# Mutating a minibinder against a bacterial cupin

The target is a bacterial Cupin type-2 domain-containing protein.

Target sequence: MHKEAAMRRPLNFRPVGIPLGMIGTQVLSAQQTPLKVALLLQTDVVGMEGKEVVVQFSELAPRATSGKHSHPGHEVAYVLEGSGTRDIEGMPPVTARAGDVFYIPSRKVHETKNASTTDPLKLLVFRIHEKGQPITVRIEDLYFWK

Starting binder sequence: SIPAEIEALFKEIRESFGENLEEDMKMLKTIIDKLEKLYKENGYDNEKYKKQIKDFRKALKKIKKLDPEEQKKLLKDLTMKVKQAYNDVFYSI

Co-folded model of the target and the binder:
């Protein structure tokens, strides 16, 4: 599998920043996505068969949450802008702001929340996880058809 | 979190499933088309994601040619695979 096109992005920490003036007059919450993601890098890990590394920019809208989930791999997130709370199963919630770093161990159920009413939470996310299985595990989907 | 518009489409498929299989397939096609747009807009433009979209569409075309009982079984499976693709993006932090 070739991933060369995904690896050639400009070095820009805010690829999806939209000025508020562009949305301020006509369509408010209906066009605002709770989580915006820009995939910056996705590639096999040299020397670690069956693993891939992902680097992504993520923007969580004011008052939005990521929802509870887990991944089959470790995640590190650097806060670029704003502040957020990360709730990891079995641990006290942690609040972080620009310059802070989160670590989420593999397979820990977690959720990221943005309590701000006005400011987005912007993150640079690094994750190394196993290939060939669901990247995100949600228990609710086991009962989707019931 | 998956955008509310997409969640509403998945909910509609779940709640009315099997009452009109042609409509179920039409809704799932719409969900797949929206996923492709989200992929292109958010940097999911490498061959893995292009192939995934192509495979989803191919599967849907094959399902349209089957009898209704097999359509139901395979549509449920495909719906969950498409939903998983959305989860992988929107429950990624």
């Amino acid at each position: 599998m070739h991933k060369e096109a995904a690896m050639r992005r400009p070095l820009n920490f805010r690829p999806v920043g939209i000025p508020l003036g562009m949305i301020g007059t006509q369509v408010l919450s209906a066009q605002q996505t709770p989580l915006k993601v820009a995939l910056l890098l996705q590639t096999d890990v040299v020397g670690m068969e069956g693993k891939e590394v992902v680097v992504q920019f993520s923007e969580l809208a004011p008052r939005a949450t990521s929802g509870k989930h887990s991944h089959p791999g470790h995640e590190v997130a650097y806060v670029l802008e704003g502040s957020g709370t990360r709730d990891i199963e079995g641990m006290p919630p942690v609040t972080a702001r620009a310059g802070d770093v989160f670590y989420i161990p593999s397979r820990k159920v977690h959720e990221t929340k943005n309590a701000s009413t006005t400011d987005p939470l912007k993150l640079l996310v690094f994750r190394i996880h196993e290939k060939g299985q669901p990247i995100t595990v949600r228990i609710e989907d086991l009962y989707f058809w019931k | 979190s998956i955008p509310a518009e997409i969640e509403a489409l998945f909910k509609e498929i779940r709640e009315s499933f099997g009452e009109n299989l042609e409509e179920d397939m039409k809704m799932l096609k719409t969900i797949i088309d929206k996923l492709e747009k989200l992929y292109k807009e958010n940097g999911y433009d490498n061959e893995k994601y292009k192939k995934q979209i192509k495979d989803f569409r191919k599967a849907l075309k094959k399902i349209k040619k089957l009898d209704p009982e097999e359509q139901k079984k395979l549509l449920k499976d495909l719906t969950m695979k498409v939903k998983q693709a959305y989860n992988d993006v929107f429950y990624s932090i």

All structures here are computed, and the effects on binding are predictions that no experiment has tested.

## 1. Lys76Tyr/Tyr91Thr/Ser92Arg

In the starting binder, the first baseline, Lys76 in helix 4 rests on target Trp145. Binder Tyr91 lies against target Ser66, Gly67, His69 and Arg138, while Ser92, in the binder's terminal loop, hydrogen-bonds to target Gln56.

The design is predicted to bind more weakly. Tyr76 keeps the Trp145 contact, but Thr91 loses Ser66, Gly67 and the hydrogen bond to Arg138, and Arg92 brings positive charge beside target Arg127. Lost ring packing and repulsion may both contribute.

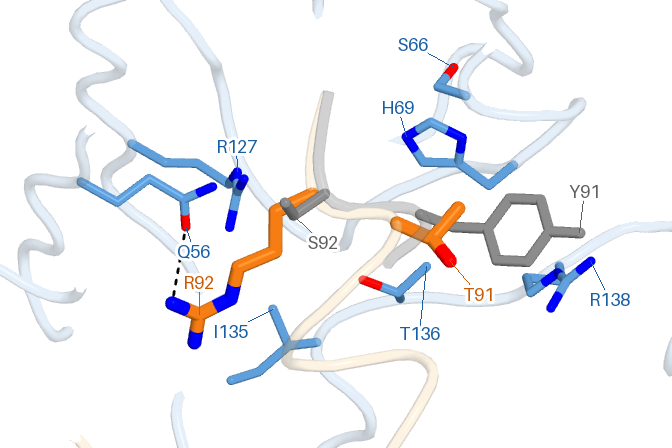
Ser92Arg and Tyr91Thr near target Gln56, His69, Arg127 and Arg138, with old side chains gray, new ones orange and target residues blue. Only one of the repeated predictions is pictured each time, with dashes for its possible hydrogen bonds; the discussion ignores those that don't recur across predictions.

## 2. Phe10Tyr/Asp88Pro/Phe90Val

Binder Phe10 in helix 1 touches target Phe144. In helix 4, Asp88 hydrogen-bonds to the target backbone at Ile135 and Thr136, and Phe90 meets target Leu35.

Predicted binding is far weaker. The model cannot place this binder reliably, so its contacts are unknown. Proline is a plausible cause, since it lacks the carboxylate and tends to disrupt helices, but its effect is not isolated.

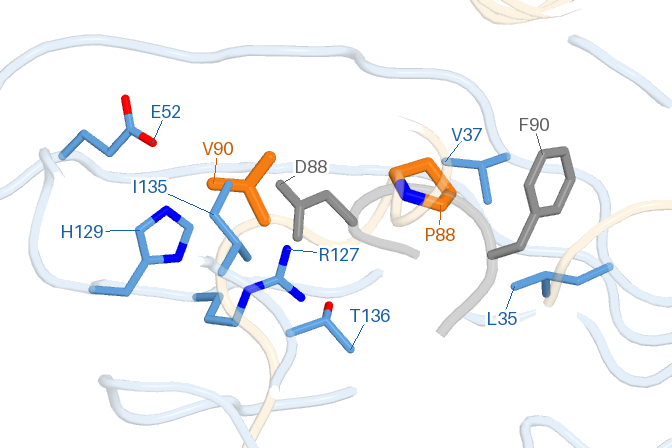
Phe90Val and Asp88Pro, laid onto the baseline pose, near target Leu35, Ile135 and Thr136.

## 3. Ile93His

The binder's last residue, Ile93, sits against target Leu35, Ser58 and Thr112.

This single mutation is predicted to be beneficial, and the design becomes the baseline. The binder shifts, and His93 lies among target Ser58, Leu60, Ser66 and Leu123, with backbone hydrogen bonds to target Arg86 and His110. A flat, polar ring may fit this mixture of serines and leucines better than branched isoleucine does, although the shift also alters contacts elsewhere.

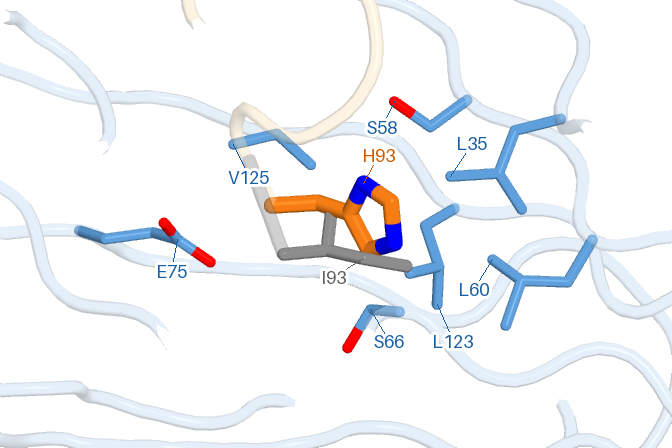
Ile93His among target Leu35, Ser58, Leu60, Ser66 and Leu123.

## 4. Arg14Lys/His93Gln

Binder Arg14 in helix 1 leans on target Phe144, and His93 occupies the target's serine- and leucine-lined pocket.

The design is superior by the score, and both mutations are carried forward. Lys14 still touches Phe144. Gln93 retains target Ser58, Leu60 and Leu123 but gives up Ser66 and the backbone hydrogen bonds. These contacts do not explain the gain, which could come from either mutation.

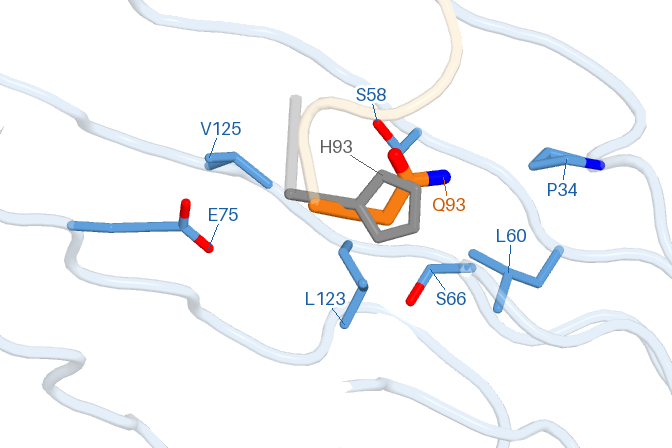
His93Gln with target Ser58, Leu60, Ser66 and Leu123.

## 5. Val89Ala/Phe90Tyr

Near the end of binder helix 4, Val89 hydrogen-bonds through its backbone to target Gln56, and Phe90 now covers target Pro34 and Val37.

Together the mutations are predicted to be neutral, and the baseline stands. Ala89 only grazes Val37, while Tyr90 rests on target Leu35 and hydrogen-bonds to its backbone. The new bond may offset packing lost around Val37.

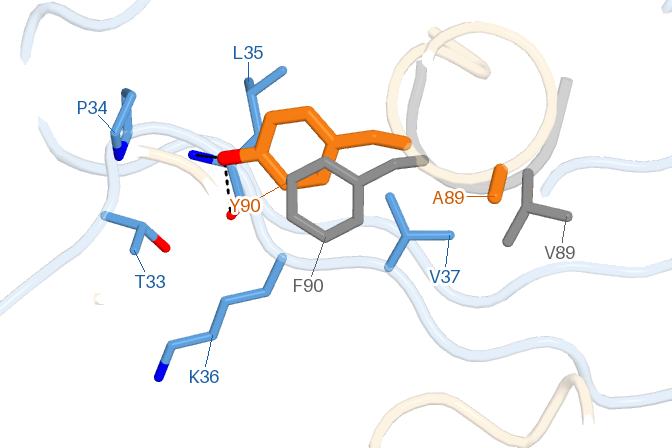
Phe90Tyr and Val89Ala beside target Pro34, Leu35 and Val37.

## 6. Gln84Asn/Ser92Pro

Binder Gln84 in helix 4 touches target Pro134 and hydrogen-bonds to the backbone of target Thr136. Ser92 bonds to target Gln56 through its hydroxyl and to target His71 and Arg127 through its backbone.

By the model, this design is less likely to bind. The shorter Asn84 keeps Pro134 but loses the Thr136 bond. Pro92 trades the serine's partners for target Leu35, Ser66 and His69. With neither a hydroxyl nor a backbone NH, proline probably suits the original polar site poorly.

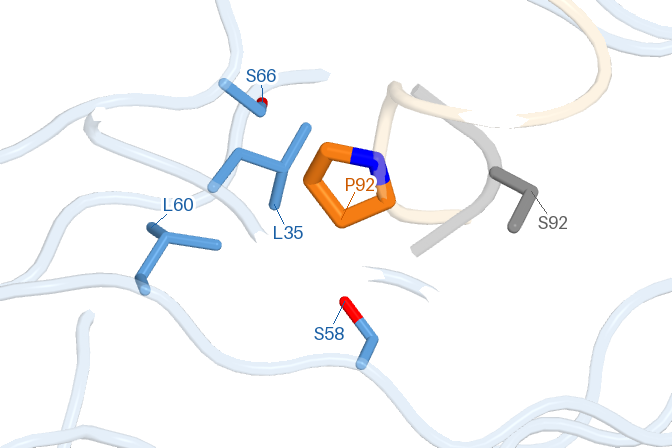
Ser92Pro near target Leu35, Ser58, Leu60 and Ser66, with the baseline binder laid onto the new pose.

## 7. Asn87Glu/Phe90Met/Gln93Phe

Binder Asn87 in helix 4 lies against target Thr136 and Arg138 and hydrogen-bonds to target Asp141. Phe90 covers target Pro34 and Val37, and Gln93 contacts target Ser58, Leu60 and Leu123.

Predicted binding is stronger, and all three mutations enter the baseline. Glu87 forms a salt bridge with Arg138, despite the nearby negative charges of target Glu140 and Asp141. Met90 adds target Lys36. Phe93 keeps the glutamine's partners and also reaches target Pro34, Val37, Ser66 and Val125. A better-filled pocket and the new charge pair are likely contributors, though their shares cannot be separated.

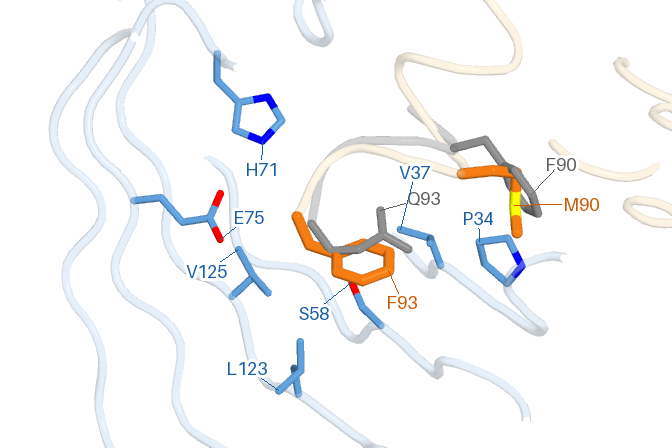
Gln93Phe and Phe90Met with target Pro34, Val37, Ser58, Leu123 and Val125.

## 8. Glu7Thr/Gln84Ala/Tyr91Phe

Binder Glu7 in helix 1 touches target Thr33, and Gln84 engages target Pro134 and Thr136. Tyr91 nestles against target Pro34, Ser66 and Arg138, its backbone bonding to target His69 and Thr136.

The design is far inferior by the score. The binder shifts, Thr7 only brushes Thr33, and Ala84 has no lasting contact. Phe91 keeps the ring's packing partners, but binder positions 84, 87 and 91 all lose hydrogen bonds to Thr136. Disruption of that network may explain the decline, even though binder Asp88 gains a bond there.

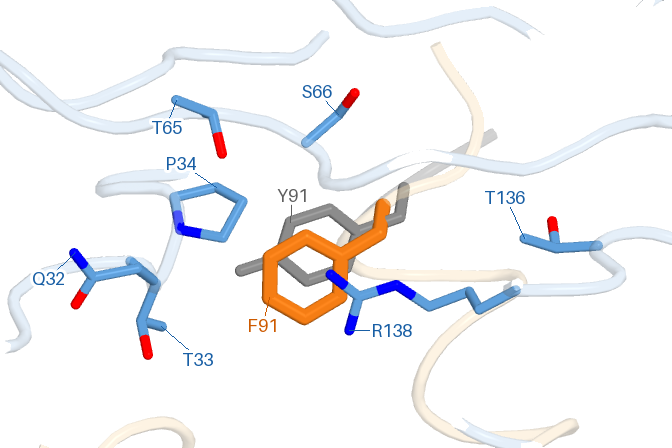
Tyr91Phe among target Gln32, Thr33, Pro34, Ser66, Thr136 and Arg138.

## 9. Thr79Leu/Tyr91Gln

Binder Thr79 in helix 4 contacts target Trp145, while the Tyr91 ring meets target Pro34, Ser66 and Arg138.

This pair is predicted to be strongly deleterious. Gln91 preserves the backbone hydrogen bonds but loses Pro34 and Ser66, suggesting that a flexible amide cannot replace the ring's broad surface. Leu79 makes no steady contact, and binder Ile13 also leaves Trp145, so both patches may share the cost.

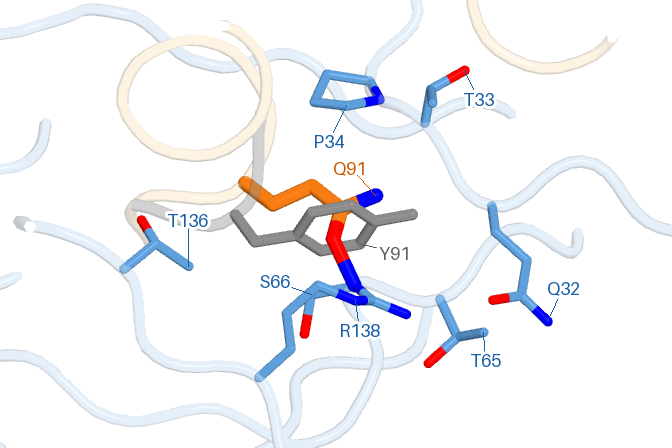
Tyr91Gln with target Pro34, Ser66, Thr136 and Arg138.

## 10. Tyr44Phe/Tyr49Phe/Glu87Gln

Tyr44, in a binder loop, rests on target Ala38 and Leu39. Tyr49 in helix 3 hydrogen-bonds to target Gln42, and Glu87 pairs with target Arg138.

The design is predicted to bind more weakly. Both phenylalanines remain packed against the target, but Phe49 lacks the hydroxyl for the Gln42 bond. Gln87 exchanges the salt bridge for a hydrogen bond to target Asp141. The original polar interactions appear to be worth more than their replacements.

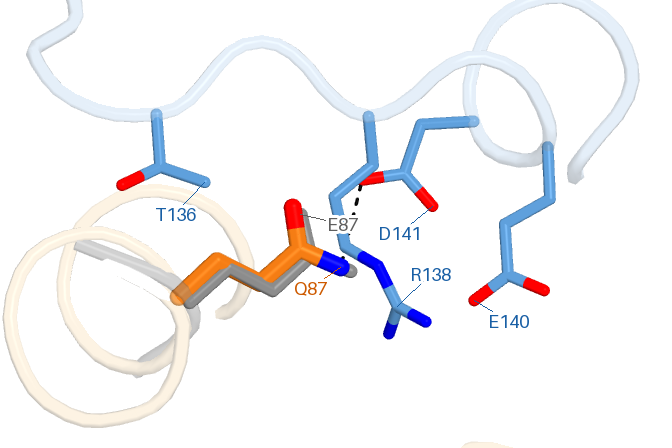
Glu87Gln near target Thr136, Arg138, Glu140 and Asp141.

## 11. Tyr44Trp/Phe93Leu

Binder Tyr44 lies on the target strand at Ala38 and Leu39, and Phe93 spans the target pocket from Pro34 and Val37 to Leu123 and Val125.

By the model, this design is much less likely to bind. Trp44 loses Ala38 but hydrogen-bonds to the Val37 backbone. Leu93 picks up target Leu35 and Thr112 while losing Pro34, Val37, Ser58, Ser66 and Val125. Leucine may fill the pocket too sparsely, though the bulky tryptophan could also contribute.

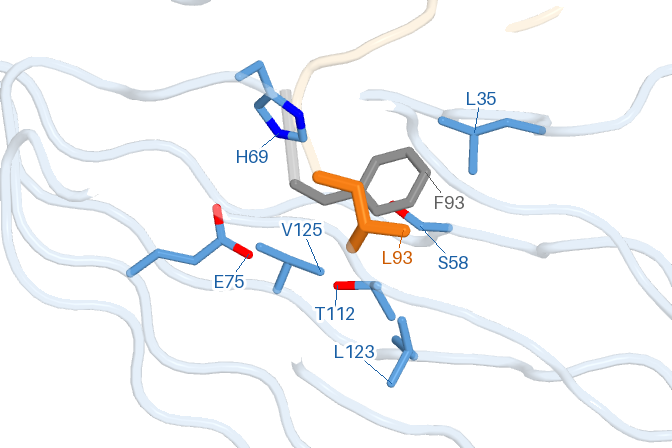
Phe93Leu among target Leu35, Ser58, Thr112, Leu123 and Val125.

## 12. Ala4Val/Tyr44Val/Phe93Tyr

Binder Ala4 in helix 1 only skims target Thr33. Tyr44 covers target Ala38 and Leu39, and the nonpolar partners of Phe93 include target Pro34, Val37 and Val125.

Predicted binding is much weaker. Val4 stays peripheral, and Val44 retains only Leu39. Tyr93 remains in the pocket but loses Pro34, Val37 and Val125. Its hydroxyl may force the ring into a poorer position, a cost that cannot be separated from shrinking binder residue 44.

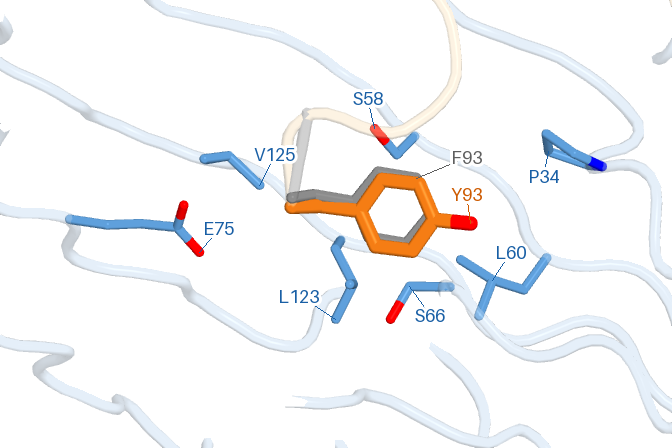
Phe93Tyr with target Pro34, Ser58, Leu60, Leu123 and Val125.

## 13. Gln84His/Val89Ile/Ser92Asp

Binder Gln84 bonds to the backbone of target Thr136, Val89 lightly touches target Val37, and Ser92 hydrogen-bonds to target Gln56 and Arg127.

The combination is predicted to be highly deleterious. His84 loses the Thr136 bond, while the Ile89 backbone bonds to Gln56. Asp92 gains a salt bridge with Arg127 and a hydrogen bond to target His71, but leaves Gln56 and sits near target Glu75. Repulsion between the carboxylates may outweigh the new charge pair.

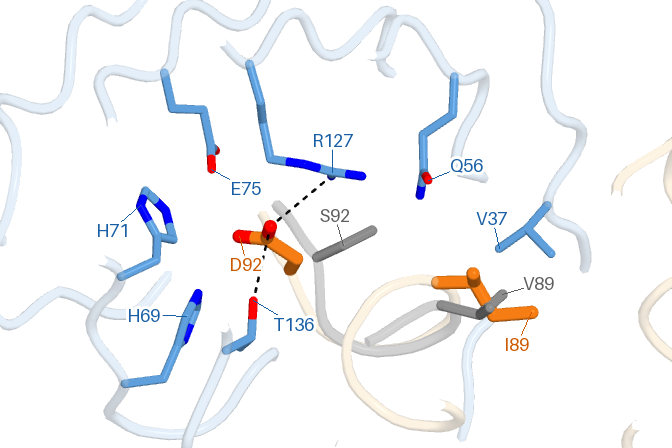
Ser92Asp and Val89Ile near target Val37, Gln56, His71, Glu75 and Arg127.

## 14. Glu87Tyr/Phe93Pro

Binder Glu87 pairs with target Arg138, and Phe93 makes broad contact with the pocket around target Ser58 and Leu60.

By the score, the design is greatly inferior. Tyr87 hydrogen-bonds to Arg138 but cannot form a salt bridge. Pro93 lies against only target Ala77, Leu123 and Val125. Its small ring probably leaves much of the pocket unfilled, compounding the loss of charge pairing.

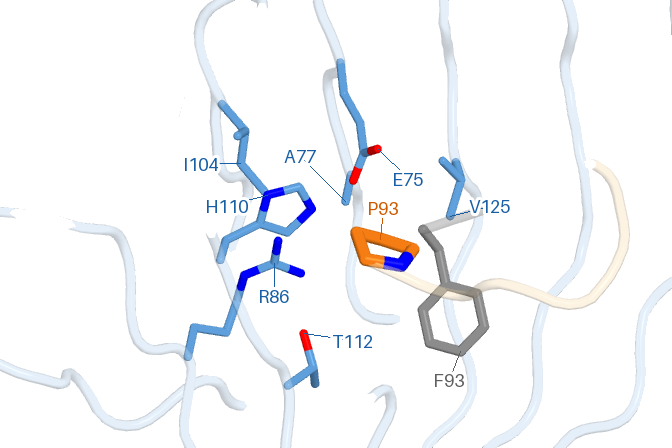
Phe93Pro with target Ala77, Thr112 and Val125.

## 15. Lys14Ser/Asn42Glu/Glu87Tyr

Binder Lys14 rests on target Phe144. Asn42 in helix 2 touches target Ala38 and shares a backbone hydrogen bond with target Leu39, while Glu87 pairs with target Arg138.

The design is predicted to bind more weakly. Ser14 still touches Phe144, and Glu42 keeps the backbone bond while moving its contact to target Val37. Tyr87 lies on Arg138 without a salt bridge, and binder Tyr91 no longer rests on that arginine. A looser hold on Arg138 is a plausible cause.

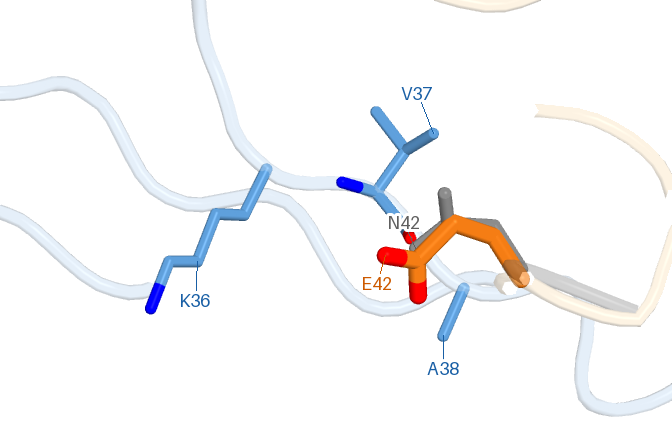
Asn42Glu beside target Lys36, Val37 and Ala38.

## 16. Pro3Ser/Asp88Arg/Tyr91Asn

Binder Pro3 in helix 1 grazes target Thr33, Pro34 and Leu35. Asp88 bonds to the target backbone at Ile135 and Thr136, and Tyr91 meets target Pro34, Ser66 and Arg138.

This design is far less likely to bind, by the model, which finds no dependable arrangement for the complex. Chemistry suggests a reason: the arginine side chain cannot accept hydrogen bonds as aspartate does, and asparagine offers little of the tyrosine's surface.

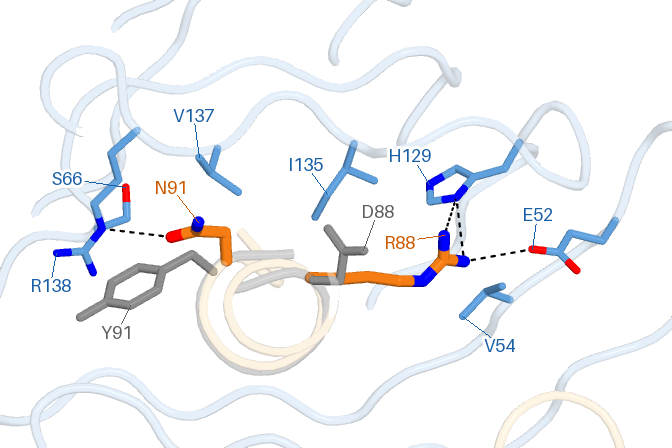
Tyr91Asn and Asp88Arg with target Ser66, Ile135, Val137 and Arg138.

## What the predictions favor

The best binder overall is design 7, far superior to the start by the score and with a confidently predicted interface. It carries Arg14Lys/Asn87Glu/Phe90Met/Ile93Phe.

Final binder sequence: SIPAEIEALFKEIKESFGENLEEDMKMLKTIIDKLEKLYKENGYDNEKYKKQIKDFRKALKKIKKLDPEEQKKLLKDLTMKVKQAYEDVMYSF

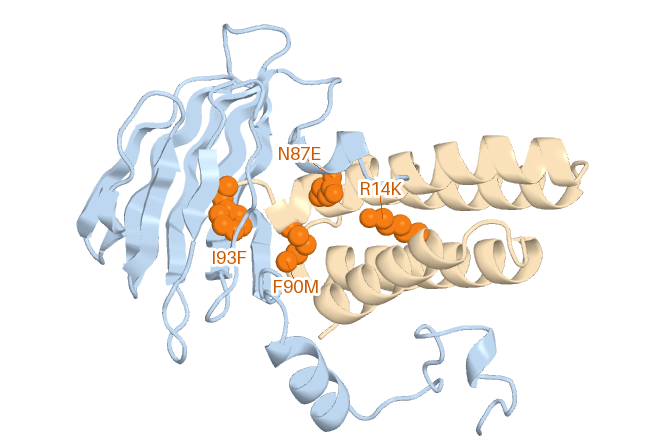
The final complex, with the target pale blue, the binder pale orange and side chains that differ from the start as orange spheres.

The predictions favor an interface centered on binder helix 4 and its tail, although only Ile93His is tested alone and the other preferences are inferred from combinations. At position 93 they favor phenylalanine, whose nonpolar ring spans the pocket from target Pro34 to Val125. Before it belong a small polar Ser92 for target Gln56 and Arg127, and Tyr91 against target Pro34, Ser66 and Arg138. Binder Gln84 and Asp88 supply hydrogen bonds to the target backbone around Thr136, and an acidic residue at 87 pairs with target Arg138. Position 90 appears more tolerant, accepting methionine or an aromatic ring.

Farther out, the favored binder keeps Tyr44 on target Ala38 and Leu39, Tyr49 bonded to target Gln42, and Ile13, Phe17, Thr79 and Met80 around target Trp145.

The predictions disfavor designs with leucine, proline or tyrosine at 93, proline or a charge at 92, and proline or arginine at 88. They also argue against replacing Tyr91, Gln84 or Tyr44, or removing the charge from Glu87, even when the substitution looks conservative.